Researcher: The target is a bacterial fluoroacetyl-CoA thioesterase. Its site pairs an exposed strand with an arginine-rich helix.

Target sequence: MVDFARYIPPDASAETQRRVSKAMSVNPPRRPGGEVLSTPALVLVMERTCVRACQRYLPPGFTTVGYHLDVRHLAPLRMGEVVRVRARLEALEGNKLTFQVEAFGPNGQKIGEGIHRRAIIPIKG

Starting minibinder: MTIYRVPDPDDPDAAPVPYTAEEVASIMGADEFADIVADAYEEFDVPDYDVEIKMEFVFNEDGSLRSVHVTYTDPDGDEQEVKFIYN

In silico complex, binder last:
Amino acid sequence: MVDFARYIPPDASAETQRRVSKAMSVNPPRRPGGEVLSTPALVLVMERTCVRACQRYLPPGFTTVGYHLDVRHLAPLRMGEVVRVRARLEALEGNKLTFQVEAFGPNGQKIGEGIHRRAIIPIKG
Amino acid sequence: MTIYRVPDPDDPDAAPVPYTAEEVASIMGADEFADIVADAYEEFDVPDYDVEIKMEFVFNEDGSLRSVHVTYTDPDGDEQEVKFIYN
Repeated sequence: MVDFARYIPPDASAETQRRVSKAMSVNPPRRPGGEVLSTPALVLVMERTCVRACQRYLPPGFTTVGYHLDVRHLAPLRMGEVVRVRARLEALEGNKLTFQVEAFGPNGQKIGEGIHRRAIIPIKG
Repeated sequence: MTIYRVPDPDDPDAAPVPYTAEEVASIMGADEFADIVADAYEEFDVPDYDVEIKMEFVFNEDGSLRSVHVTYTDPDGDEQEVKFIYN
């Protein structure tokens, strides 16, 4: 087995700053201006940020697949506002990566937090 | 797509400088550049690869990618925006 700890820094991290689009939004009150970041869209940005934290370090021929999410969506964020999502590697055990994830709004309000786990796998074979 | 490099991210007066895809790829590596471009198109769910996105790259002194800021004006005229930051 490849020793992935030789490639991936123990402090690997990344941040995504994403303006909330209409496609990322839901409008539960069904009123003009009621669009807010959906939970699935928040989770997707969190997952992609975890990939950004580790992908460039992977040895050739490897990728990751997500297999676990434990996320809390703590506050709304309006369409047009920027969500700031931070991913930080917490553990690498064999081929398994555990990330801490956090999301913040424009005033530093915590929007969400949790953990995400990914497995390193061969691209072919 | 339209590509720029920000030569000094700590200088608020530093203006983006136009770069070619080949110039950016020579700094960071062709495979990594292609991955960043694909990531940007996927983030915006852009259906047409002929659609112009704007990418502004910032590199660390050792040539590794520090951040990329991507903007895209969608068919409805709305500004889409994302910044990827690598530590």

How do they meet?

Modeller: Every structure and binding effect here is computed, not measured. The binder's fourth strand pairs with the target strand through the backbones of binder E81, K83 and I85. From its second helix, D39 forms a salt bridge with target R52, and E43 with target R18, R48 and R52. This is our template, meaning the best design so far, from which each mutant is made.

Researcher: What does F44M+L65Q+F84Y do?

Modeller: Predicted binding is greatly reduced, with no reliable placement on the target. In the template, F44 rests against target R18, F84 against target T16 and R52, and loop residue L65 grazes target R56. Altering either ring may disturb that packing, but the mutations cannot be separated.

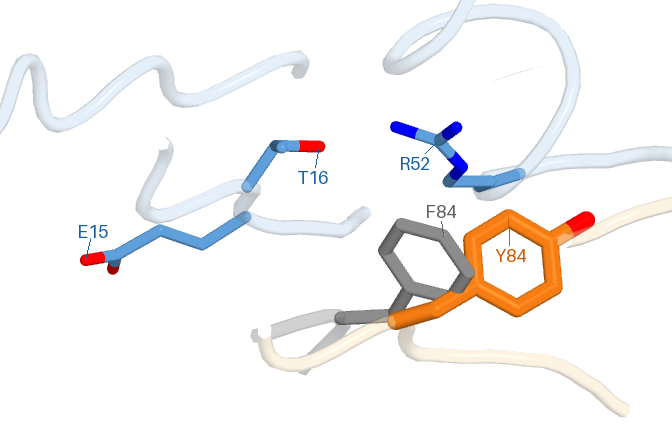
F84Y overlaid on the template pose near target E15, T16 and R52, with the old side chain gray, the new orange and target residues blue. The close-ups each come from a single predicted structure, whose polar contacts are dashed; a bond that most other predictions lack is treated as absent in the text.

Researcher: And D39P+E42D, in the second helix?

Modeller: It comes out far behind in the prediction, without a dependable pose. Proline removes the charge that paired with target R52 and probably distorts the helix. Binder E42 had only brushed target R48.

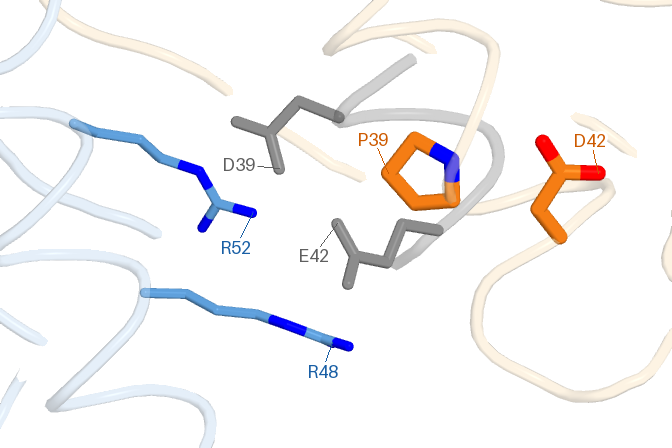
D39P+E42D overlaid on the template pose, with target R48 and R52.

Researcher: What about E43D+Y86I?

Modeller: It is much less likely to bind, by the model. D43 keeps the salt bridges, but I86, in the terminal loop, touches target R56 without reaching R52 as tyrosine did. Binder I85 also loses target Q17, so thinner packing may contribute.

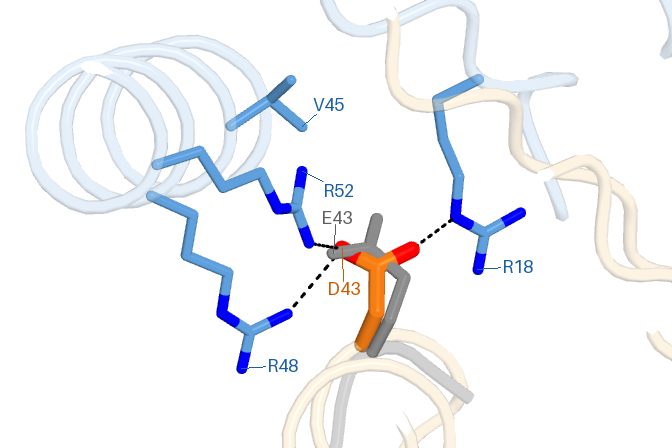
E43D with target R18, V45, R48 and R52.

Researcher: How does E43D+V58E compare?

Modeller: It is expected to reduce affinity. Here the shorter aspartate loses the bridge to target R48. Position 58, in the second strand, has no lasting target contact either way, though a charge there could unsettle the fold.

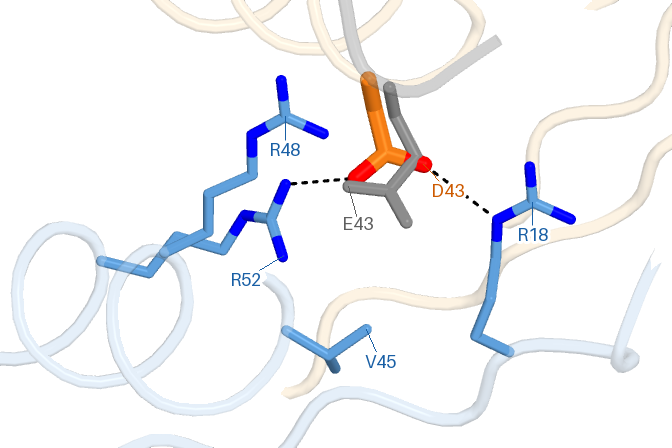
E43D beside target R18, V45, R48 and R52.

Researcher: E42R+V82L?

Modeller: Predicted binding is reduced. R42 lies against target R48 and L82 still meets target R18, but binder E43 loses its packing and bridge with R18. Adding positive charge among arginines is plausibly unfavorable too.

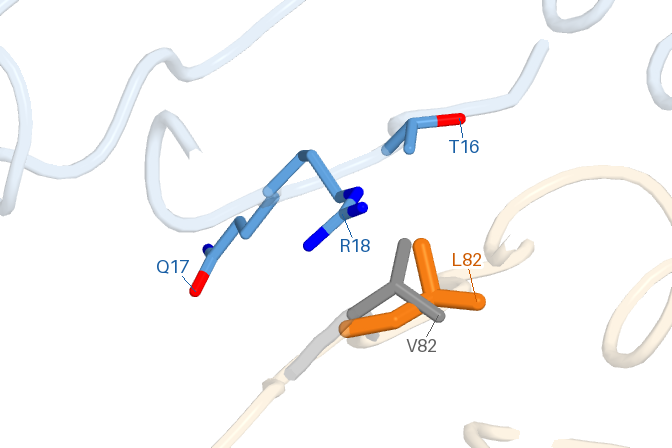
V82L with target T16, Q17 and R18.

Researcher: What happens with E43Q+F44E+E81Y?

Modeller: The mutant falls far behind in the prediction, and its position is uncertain. It removes the acids that paired with target R18, R19, R48 and R52, along with the ring against R18. Any of those losses could matter.

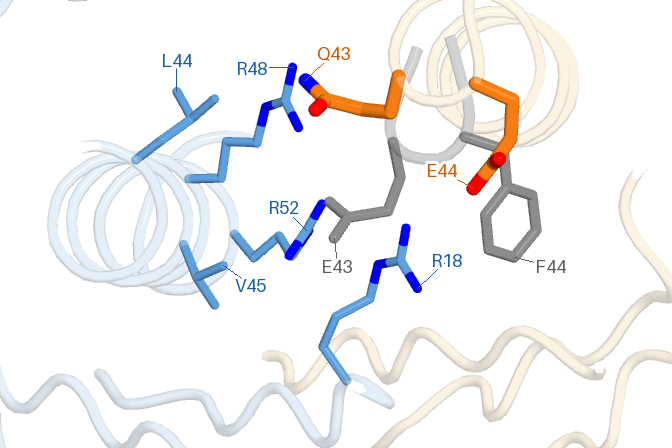
E43Q+F44E overlaid on the template pose, with target R18, L44, V45, R48 and R52.

Researcher: And Q80E+K83E, on the pairing strand?

Modeller: Expected affinity drops sharply. E80 gains a bridge to target R18, while E83 keeps its backbone hydrogen bond to target Q17 but stops packing against it. An added salt bridge is no guarantee of improvement.

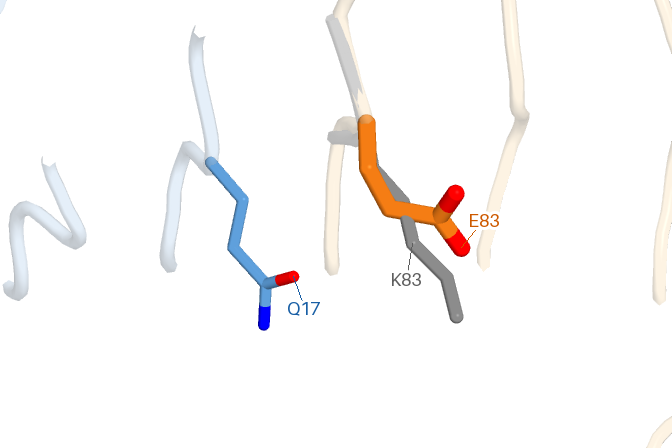
K83E with target Q17.

Researcher: What about E43L+K83Y?

Modeller: By the model, it is less likely to bind. L43 nestles against target L44, V45 and R48, and Y83 preserves the contacts with target Q17. Binder D39 gains a bridge to target R48, but this apparently cannot replace E43's charge pairing.

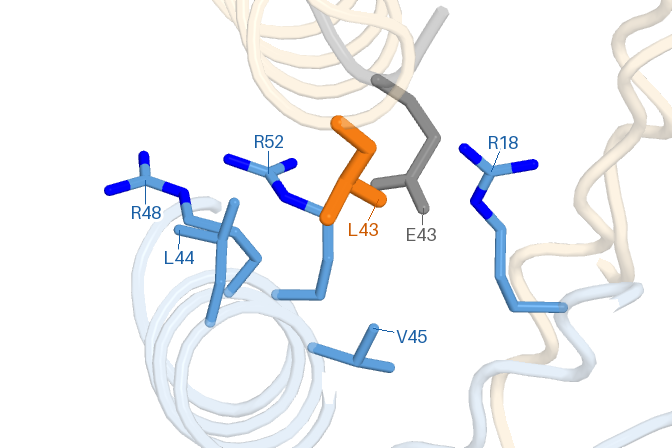
E43L with target R18, L44, V45, R48 and R52.

Researcher: How does T2I+E32W fare?

Modeller: It comes out ahead in the prediction and becomes the template. On the second helix, E32 hardly reached target R56, whereas tryptophan lies against it; a broad aromatic ring suits arginine's flat, charged end. Binder E42 also gains packing with target R48, and E43 a backbone hydrogen bond with target R18. Position 2, in the first strand, makes no steady target contact, so W32 is the likelier contributor, though it is not isolated.

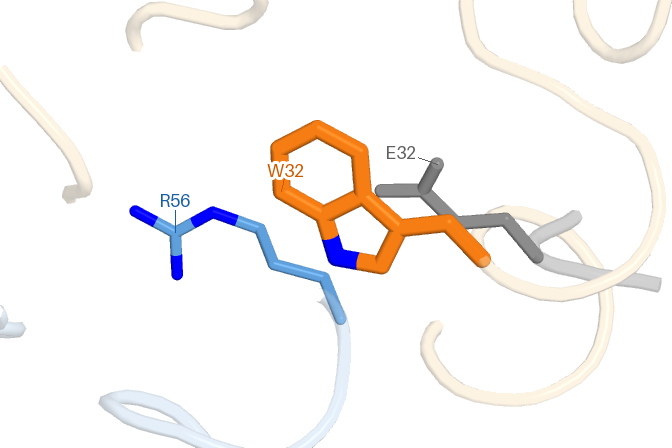
E32W with target R56.

Researcher: On that template, what does F44L+Q80E do?

Modeller: Predicted binding is greatly reduced, and no trustworthy pose emerges. Both original residues engage target R18 in this template, F44 by packing and Q80 by a hydrogen bond, so the pair may disrupt that arginine's surroundings.

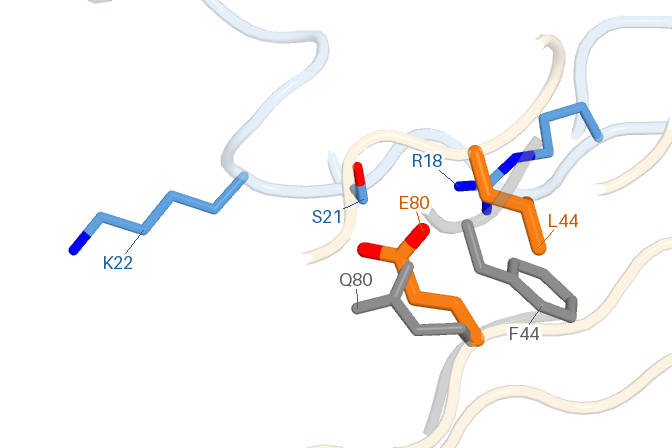
F44L+Q80E overlaid on the template pose, with target R18, S21 and K22.

Researcher: And F44L+D48N+Q80E?

Modeller: It too lands far behind in the prediction, with no settled placement. Neutralizing binder D48, a loop residue without stable target contact, does not rescue the other two mutations.

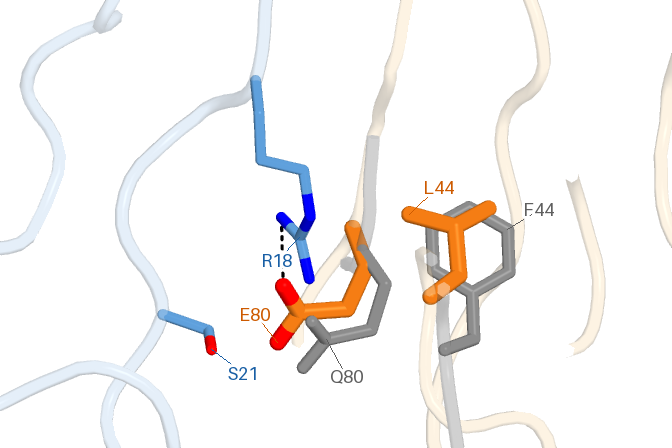
F44L+Q80E with target R18 and S21.

Researcher: Y72W+Q80E?

Modeller: It is expected to reduce affinity greatly. E80 bridges to target R18 and touches S21, but binder D39 and E42 lose packing against target R52 and R48, respectively. Position 72, in the third strand, stays off the interface. Q80E is a recurring suspect, though tryptophan's bulk could also strain the fold.

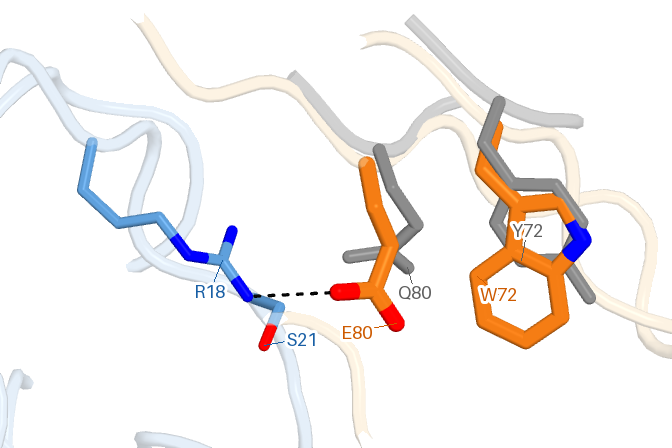
Y72W+Q80E with target R18 and S21.

Researcher: What about D35T+F84L+I85Y?

Modeller: The model finds it much less likely to bind and cannot place it reliably. D35 only skimmed target Q55, but F84 packed against target T16 and R52, and I85 against target E15 and Q17. Reshaping those neighbors may spoil the strand's fit.

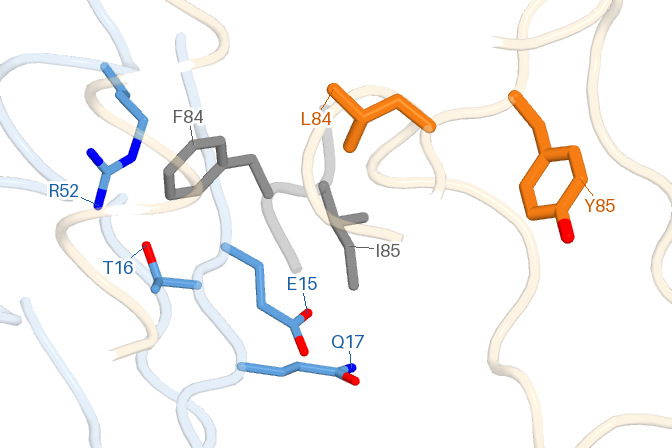
F84L+I85Y overlaid on the template pose, with target E15, T16, Q17 and R52.

Researcher: D39G+V82L+F84D?

Modeller: Predicted binding falls steeply, leaving no convincing pose. Target R52 loses both the D39 acid and the F84 ring, while binder position 82 grows beside target R18. Glycine may also loosen the helix.

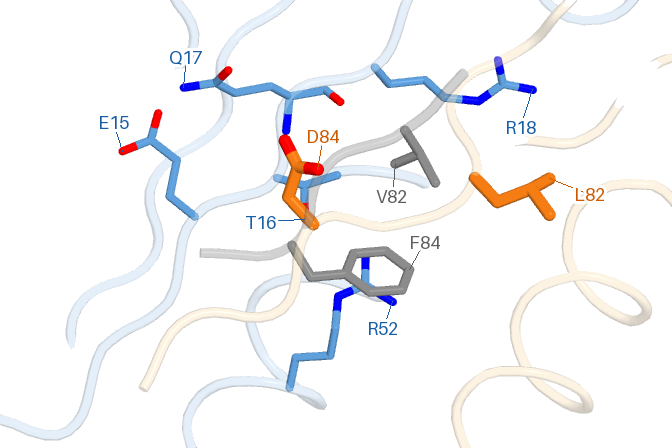
V82L+F84D overlaid on the template pose, with target E15, T16, Q17, R18 and R52.

Researcher: How about E81L+F84P?

Modeller: It trails far behind in the prediction, with its docking unresolved. Leucine cannot keep E81's bridge to target R19. Proline removes the ring and probably kinks the pairing strand.

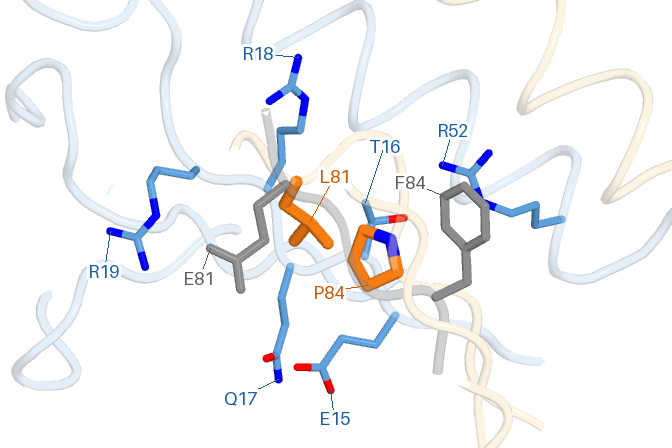
E81L+F84P overlaid on the template pose, with target E15 through R19 and R52.

Researcher: And E43Y+V82I+Y86F?

Modeller: Expected affinity is much lower. Y43 packs against target V45 and R48 and hydrogen-bonds to R52, but forfeits the salt bridges, a plausible cost. I82 adds contact with target T16, while F86 loses target R56.

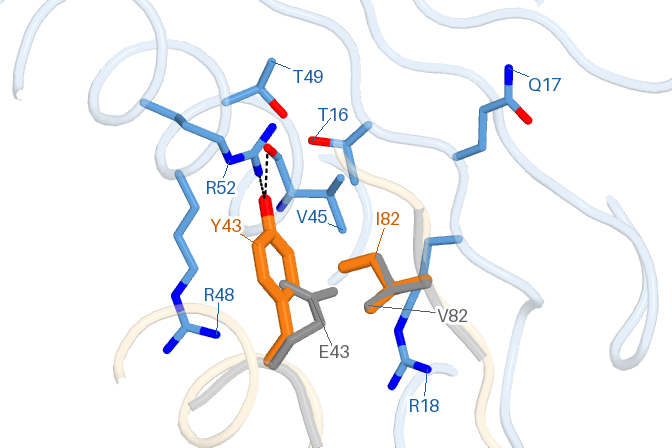
E43Y+V82I with target T16, R18, V45, R48 and R52.

Researcher: What does E42I+E43M+K83E do?

Modeller: It comes out behind in the prediction. I42 and M43 both touch target R48 but cannot form the glutamates' salt bridges, and a new bridge from binder D39 to that arginine seems insufficient. E83 retains the backbone bond to target Q17.

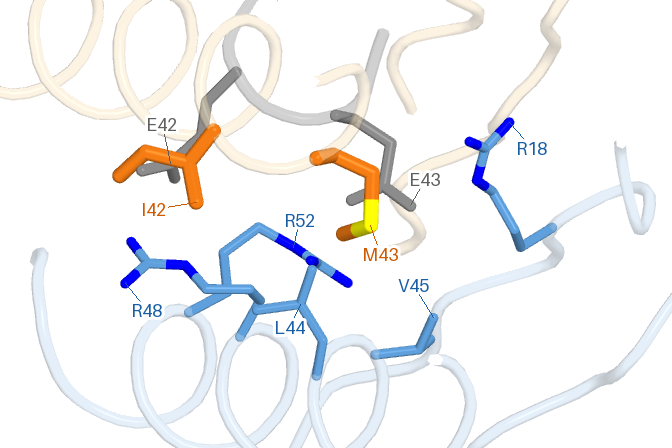
E42I+E43M with target R18, L44, V45, R48 and R52.

Researcher: And D35L+V51D+K83I?

Modeller: Predicted binding is improved, making this the template. L35 settles against target Q55, which aspartate scarcely reached, perhaps because leucine offers more nonpolar surface. I83 keeps the backbone bond to target Q17, and its branched shape generally suits strands. Loop position 51 remains off the interface. Binder E42 loses packing with target R48, and E43 and E81 lose backbone hydrogen bonds with target R18, so the contacts only partly explain the gain, and no single mutation earns the credit.

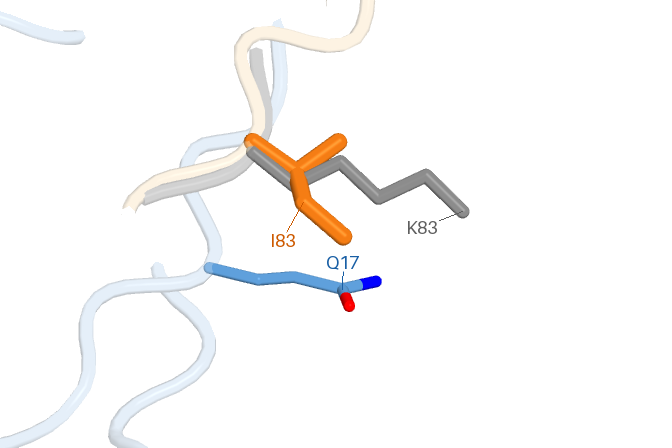
K83I with target Q17.

Researcher: Which design is best overall?

Modeller: The predictions favor the one carrying T2I+E32W+D35L+V51D+K83I: MIIYRVPDPDDPDAAPVPYTAEEVASIMGADWFALIVADAYEEFDVPDYDDEIKMEFVFNEDGSLRSVHVTYTDPDGDEQEVIFIYN

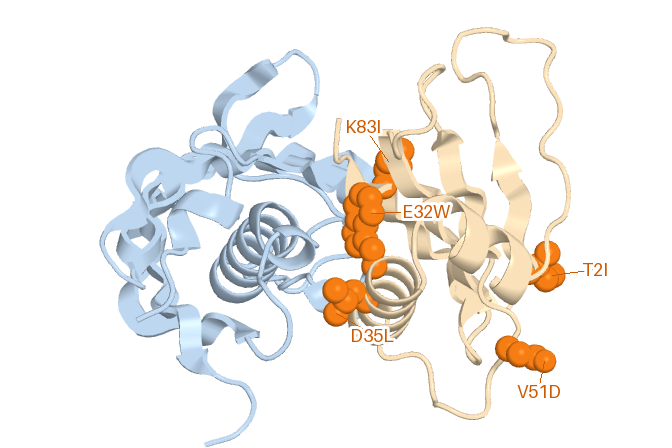
The final complex, with the target pale blue, the binder pale orange and side chains changed from the start as orange spheres.

Researcher: So what does this target want from a binder?

Modeller: The predictions favor backbone pairing from binder positions 81, 83 and 85 to target R19, Q17 and E15, with acids placed to meet the arginines. Binder E43 sits among target R18, R48 and R52, while D39, E42 and E81 pair with target R52, R48 and R19, respectively.

They also favor aromatic and nonpolar packing: binder F44 and V82 against target R18, F84 against target R52, W32 and Y86 against target R56, and L35 against target Q55.

They disfavor mutants that replace E43, F44 or F84, introduce Q80E, or put proline in the contacting helix or strand. Since every mutant combines mutations, these preferences for individual positions remain inferences.